Q: A histidine sits in a loop of the target, a green plant cyclin-dependent kinases regulatory subunit, at a site it shares with tyrosines and acidic residues. How does the starting minibinder meet this surface?

Target: MGQIQYSEKYFDDTYEYRHVVLPPEVAKLLPKSRLLSENEWRAIGVQQSRGWVHYAIHRPEPHIMLFRRPLNYQQQQENQAQQAMLAK

Starting minibinder: GQYSNENFTADVRPAKYKGRPSVRINILFAKKLKPIVPKLKEYLKSYVFAVKGNERVLRIYVPMSKAPISEEEVEKTGSEIIEKVKEFIASQ

This is the structural model for those sequences.
Amino acid sequence: MGQIQYSEKYFDDTYEYRHVVLPPEVAKLLPKSRLLSENEWRAIGVQQSRGWVHYAIHRPEPHIMLFRRPLNYQQQQENQAQQAMLAK
Amino acid sequence: GQYSNENFTADVRPAKYKGRPSVRINILFAKKLKPIVPKLKEYLKSYVFAVKGNERVLRIYVPMSKAPISEEEVEKTGSEIIEKVKEFIASQ
Repeated sequence: MGQIQYSEKYFDDTYEYRHVVLPPEVAKLLPKSRLLSENEWRAIGVQQSRGWVHYAIHRPEPHIMLFRRPLNYQQQQENQAQQAMLAK
Repeated sequence: GQYSNENFTADVRPAKYKGRPSVRINILFAKKLKPIVPKLKEYLKSYVFAVKGNERVLRIYVPMSKAPISEEEVEKTGSEIIEKVKEFIASQ
């Protein structure tokens, strides 16, 4: 009963998206009208790879969190690491 | 921008569809609306919008005449689509 459910991804030309359905005991920890930081949504138990952003509030079903991430997130992280190395 | 009410949440942003500049509206519908979303999808297609998705999530692309699309145009176009959706739901 208390499992967090993760939707299949859907996409546009910039982002991948998913929504996450919280069980009632976890949903009680969710602020009603505020977006959560990565540390905050990890703290309530959402488990997913890095780069996901809680980007919008789904008012009709507040226990559902809306997430998106840039399609090229891994490449962006690799490019930033390379640039930091080369700057030395 | 973003919009949410008791029936759905919409996210509006500039995009491209088949290489053409577009305004894209992603909508997640409340579960209670699943029976009407297929009809809404067909209704929106009648305006020659490209509409993708299932009974929970629709992605709507509105073609624009040129790029770049200003923030003002994105918000105006998004608001028009959101109003069409609200009116359709109310008519059901």

A: That histidine, target H58, lies against binder T9 and L28. Elsewhere, binder R13 and R24 form salt bridges with target D12, binder R56 with target E61, and binder D11 with target R68. All structures and binding effects here are predictions, not experimental observations.

Q: What does N7→M do in a binder loop?

A: The variant ranks worse than the start and is dropped. N7 only grazes target P60, and with methionine the binder cannot be placed reliably, so the contacts offer no explanation.

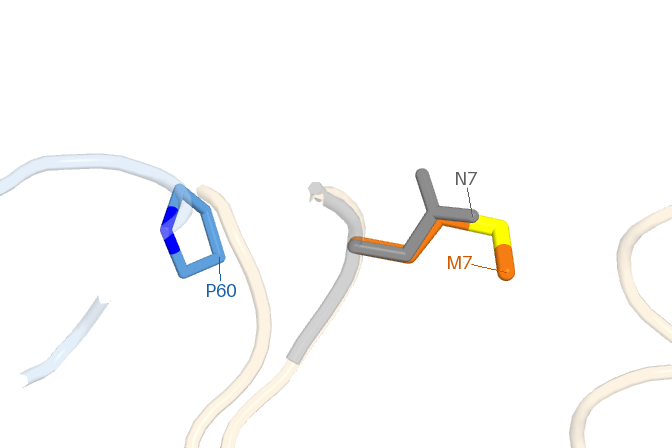
Binder change N7→M beside target P60, with the old side chain gray, the new one orange and the target blue. In every panel, a dashed line is a polar contact in that particular model; the text counts only contacts that most of the models share.

Q: And T9→F, in the binder's second strand?

A: It ranks lower, so T9 stays. Threonine hydrogen-bonds to target H58 and the I57 backbone while resting against H58 and L66. Phenylalanine gives no trustworthy pose; its ring lacks the hydroxyl and may be too bulky here.

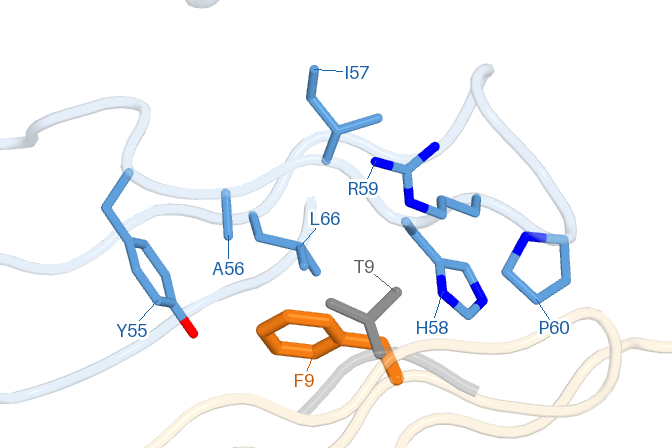
T9→F with target I57, H58 and L66.

Q: How does R59→Q fare in the binder's fifth strand?

A: It ranks better and becomes the best design so far. The arginine hardly reaches target Y10 and F11, whereas glutamine hydrogen-bonds to the F11 backbone. Its shorter amide side chain plausibly fits that distance, though binder R13 loses a hydrogen bond to target T14.

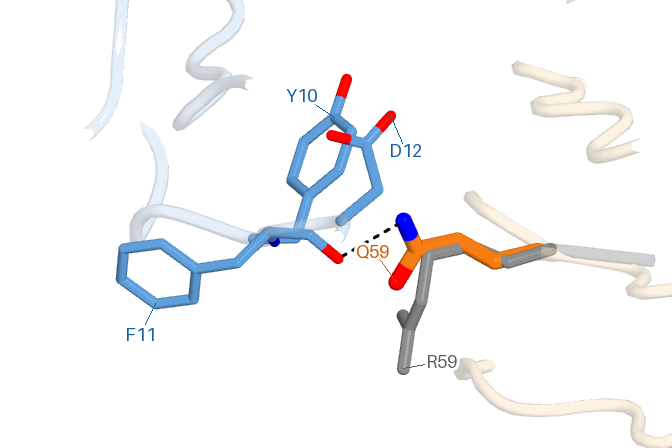
R59→Q with target Y10, F11 and D12.

Q: With Q59 in place, what about Q2→I in the first strand?

A: This variant is expected to be a much stronger binder, and the change is kept. Glutamine hydrogen-bonds to the backbone of target Y55 and touches A56. Isoleucine gives up the bond but lies against both residues, suggesting that this patch rewards nonpolar contact.

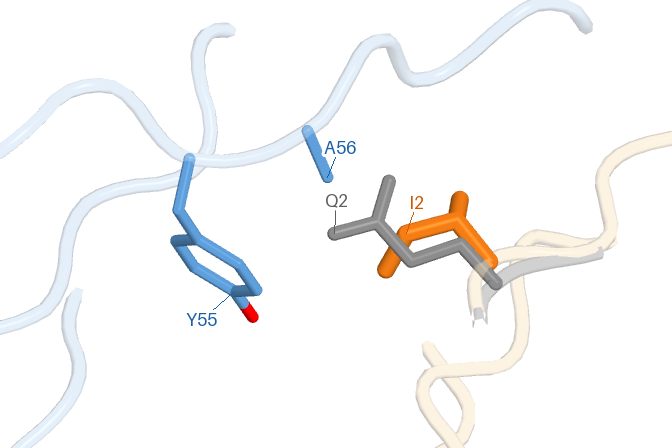
Q2→I with target Y55 and A56.

Q: What happens with R13→I in the second strand?

A: It ranks far below the best design so far, so R13 remains. Both side chains contact target Y15, and isoleucine even removes a positive charge near target R68. These contacts do not account for the drop.

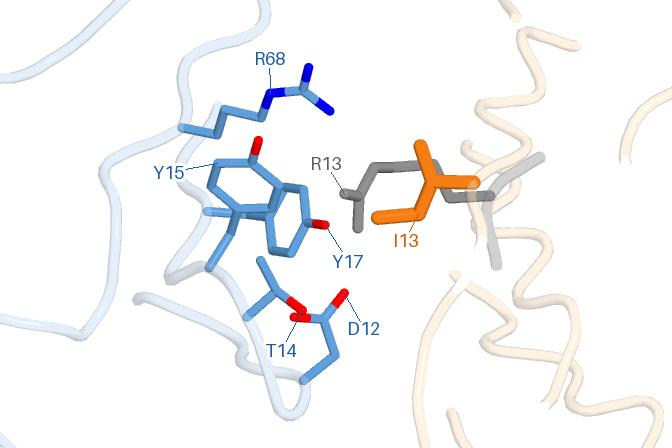
R13→I with target D12, Y15 and R68.

Q: Back at binder position 9, how does T9→N do?

A: It underperforms by a wide margin in silico and is discarded. Threonine hydrogen-bonds to target H58 and fits against H58 and L66, while asparagine yields no dependable pose. Since phenylalanine also ranks lower, the position may need threonine's combination of a small branched shape and a hydroxyl.

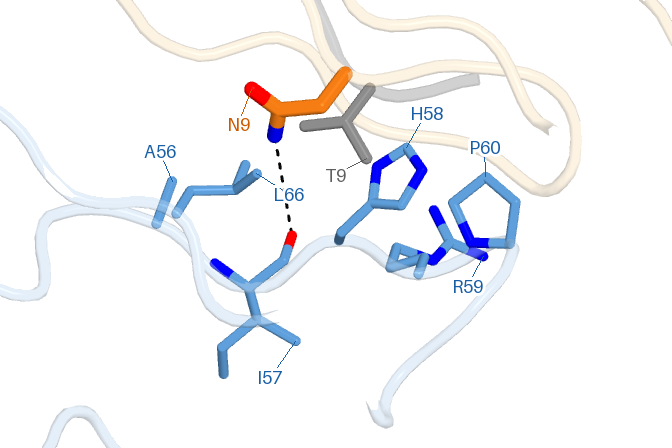
T9→N with target H58 and L66.

Q: What about Q59→Y in the fifth strand?

A: The ranking is far worse, and Q59 stays. In the best design so far, glutamine touches target Y10 and bonds to the F11 backbone. Tyrosine keeps only the Y10 contact, and binder R24 loses its salt bridge to target D12. Of the three side chains tried here, only glutamine makes the backbone bond, which may explain its advantage.

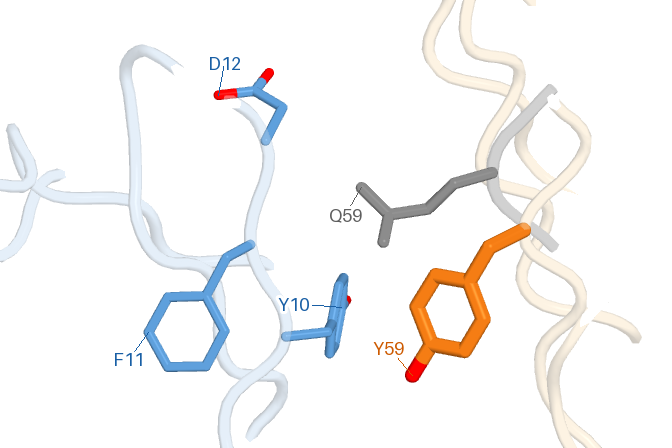
Q59→Y with target Y10, F11 and D12.

Q: How does the loop change R56→A turn out?

A: A much weaker binder is expected, so R56 is retained. Arginine pairs with target E61, whereas alanine makes no lasting contact. Binder S4 gains a hydrogen bond to the target I57 backbone, apparently too little to replace the salt bridge.

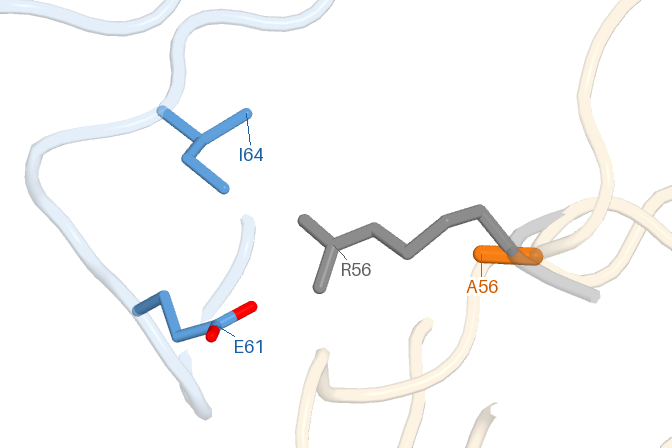
R56→A with target E61 and I64.

Q: And F8→W, in the second strand?

A: That variant ranks lower and is set aside. Either ring merely brushes target H58 and P60, leaving the difference unexplained.

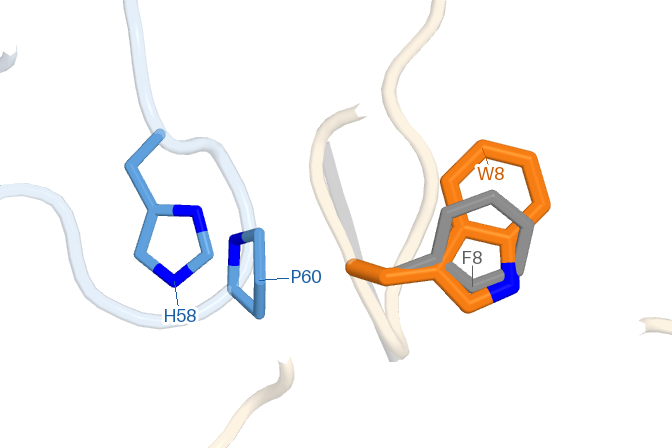
F8→W with target H58 and P60.

Q: What does D11→R do on the same strand?

A: It ranks far worse, so D11 stays. Aspartate rests against target Y55, and the arginine variant has no reliable placement. D11 pairs with target R68 in the starting design, so a positive charge here could be repelled.

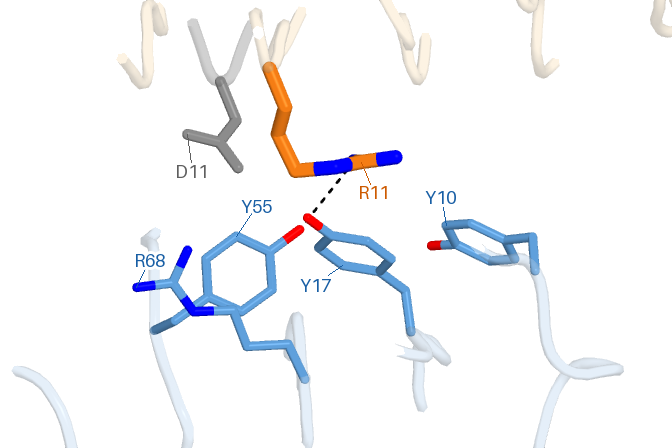
D11→R with target Y55 and R68.

Q: Further along that strand, how does A15→K fare?

A: It outperforms the best design so far in silico and replaces it. Alanine scarcely reaches target D13. Lysine lies along target D12 and D13, forms a salt bridge with D12 and hydrogen-bonds to T14. A long, positive side chain seems to suit this acidic loop enough to offset lost packing of binder I2, R13 and R24 against target Y55, Y15 and D12, respectively.

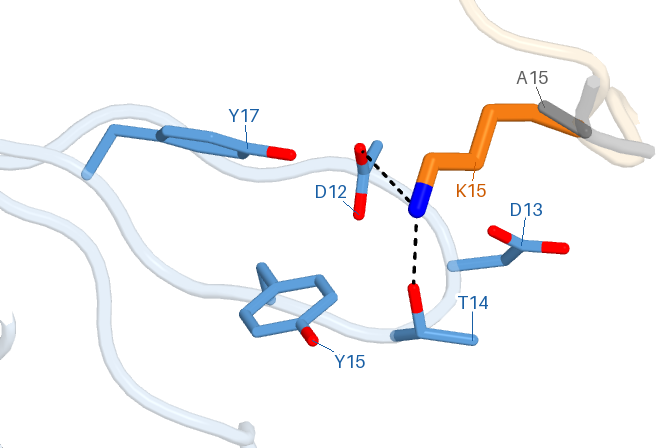
A15→K with target D12, D13 and T14.

Q: What about K15→N at that position?

A: Asparagine ranks worse, so lysine is carried forward. N15 still touches target D12 and D13 and bonds to the D13 backbone, but lacks the D12 salt bridge and T14 hydrogen bond. Binder I2 and R13 regain their packing and R13 pairs with target D12, while binder L28 loses target L66. Together with the alanine result, this suggests that lysine's charge and reach matter.

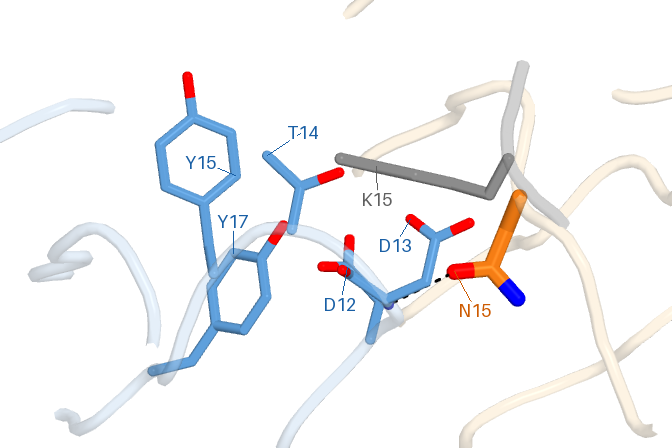
K15→N with target D12, D13 and T14.

Q: How does N26→W do in the third strand?

A: It ranks much lower and is not kept. Asparagine only skims target Y10 and Y17. Tryptophan settles against Y10, but binder K15 loses its salt bridge to target D12, and binder L28 its contact with target H19. The large ring may disturb the surrounding fit.

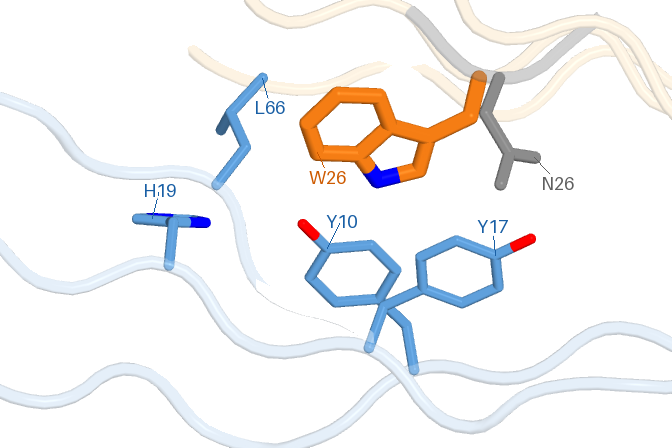
N26→W with target Y10, Y17 and H19.

Q: Returning to binder position 56, what does R56→L give?

A: A far weaker binder is predicted, and arginine stays again. Leucine cannot form the salt bridge to target E61, and its pose is uncertain. With alanine also ranking far lower, the missing charge is the likely common cause.

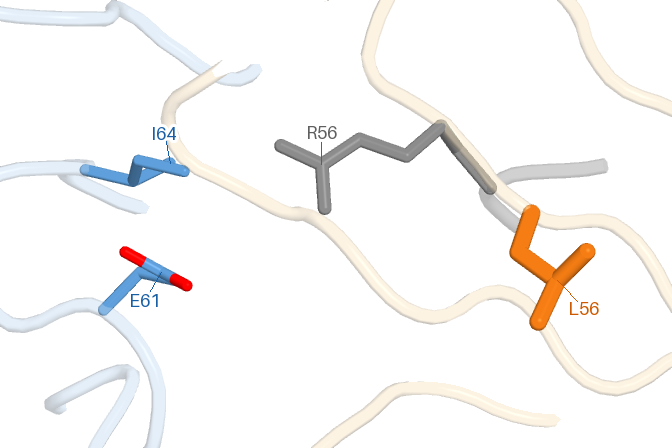
R56→L with target E61 and I64.

Q: And L28→S, in the third strand?

A: It underperforms heavily in silico, so L28 remains. Leucine nestles against target H19, H58 and L66, while serine gives no convincing complex. A small polar side chain probably cannot cover that surface.

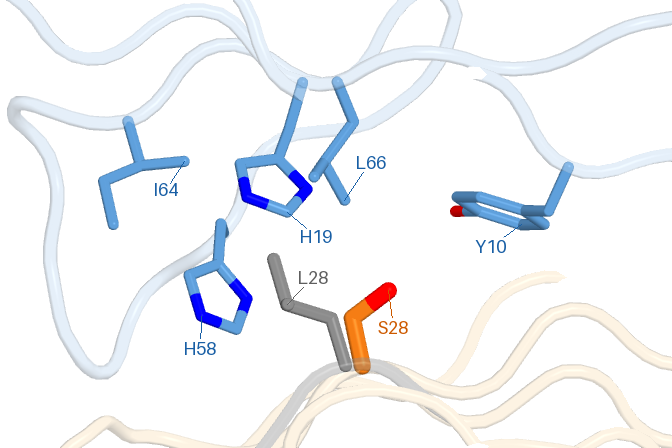
L28→S with target H19, H58 and L66.

Q: What happens with E6→F in a binder loop?

A: The variant ranks far worse and is dropped. Glutamate has only a glancing contact with target P60, and phenylalanine has no steady partner. The binder shifts, losing hydrogen bonds from its S4 to the target R59 backbone and from its K16 backbone to target D13, along with its K15 packing against D13. Those losses may explain the ranking, but the cause of the shift is unclear.

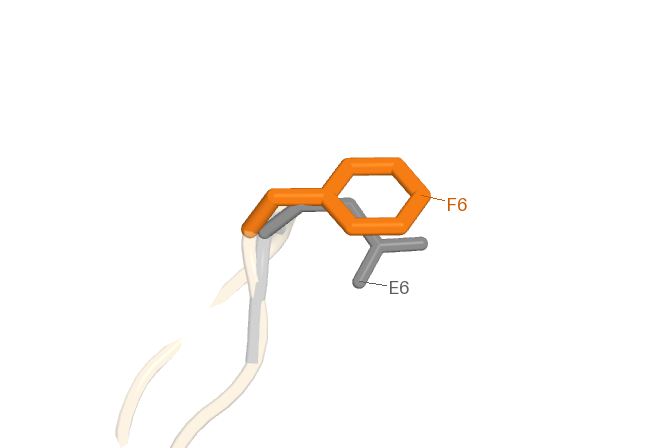
E6→F, with the old binder laid onto the new pose.

Q: Which design is best overall?

A: The one carrying Q2→I + A15→K + R59→Q. It ranks far better than the start, and its interface is predicted with confidence.

Final minibinder: GIYSNENFTADVRPKKYKGRPSVRINILFAKKLKPIVPKLKEYLKSYVFAVKGNERVLQIYVPMSKAPISEEEVEKTGSEIIEKVKEFIASQ

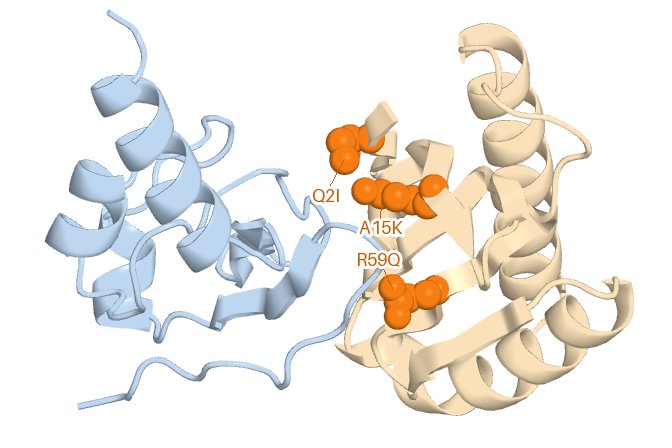
The whole final complex, with the target pale blue, the binder pale orange and the side chains that differ from the start as orange spheres.

Q: What does this target want from a binder?

A: Around target H58 and L66, the predictions favor a small, branched hydrogen-bonding residue, binder T9, together with the nonpolar L28. They favor long, positive side chains facing the acidic loops: binder K15 and R24 at target D12, and binder R56 at target E61. They also prefer nonpolar binder I2 against target A56, and the amide of binder Q59 at the target F11 backbone. Binder S4, K16, A30, K31 and V57 make further contacts, though their preferences, like that of R24, are untested.

The predictions argue against removing the positive charge at binder positions 13, 15 or 56, reversing the charge at 11, making 28 small and polar, or placing methionine at 7 or asparagine at 9. They also disfavor the new or larger aromatic rings tried at binder positions 6, 8, 9, 26 and 59, even where a ring gains a contact of its own.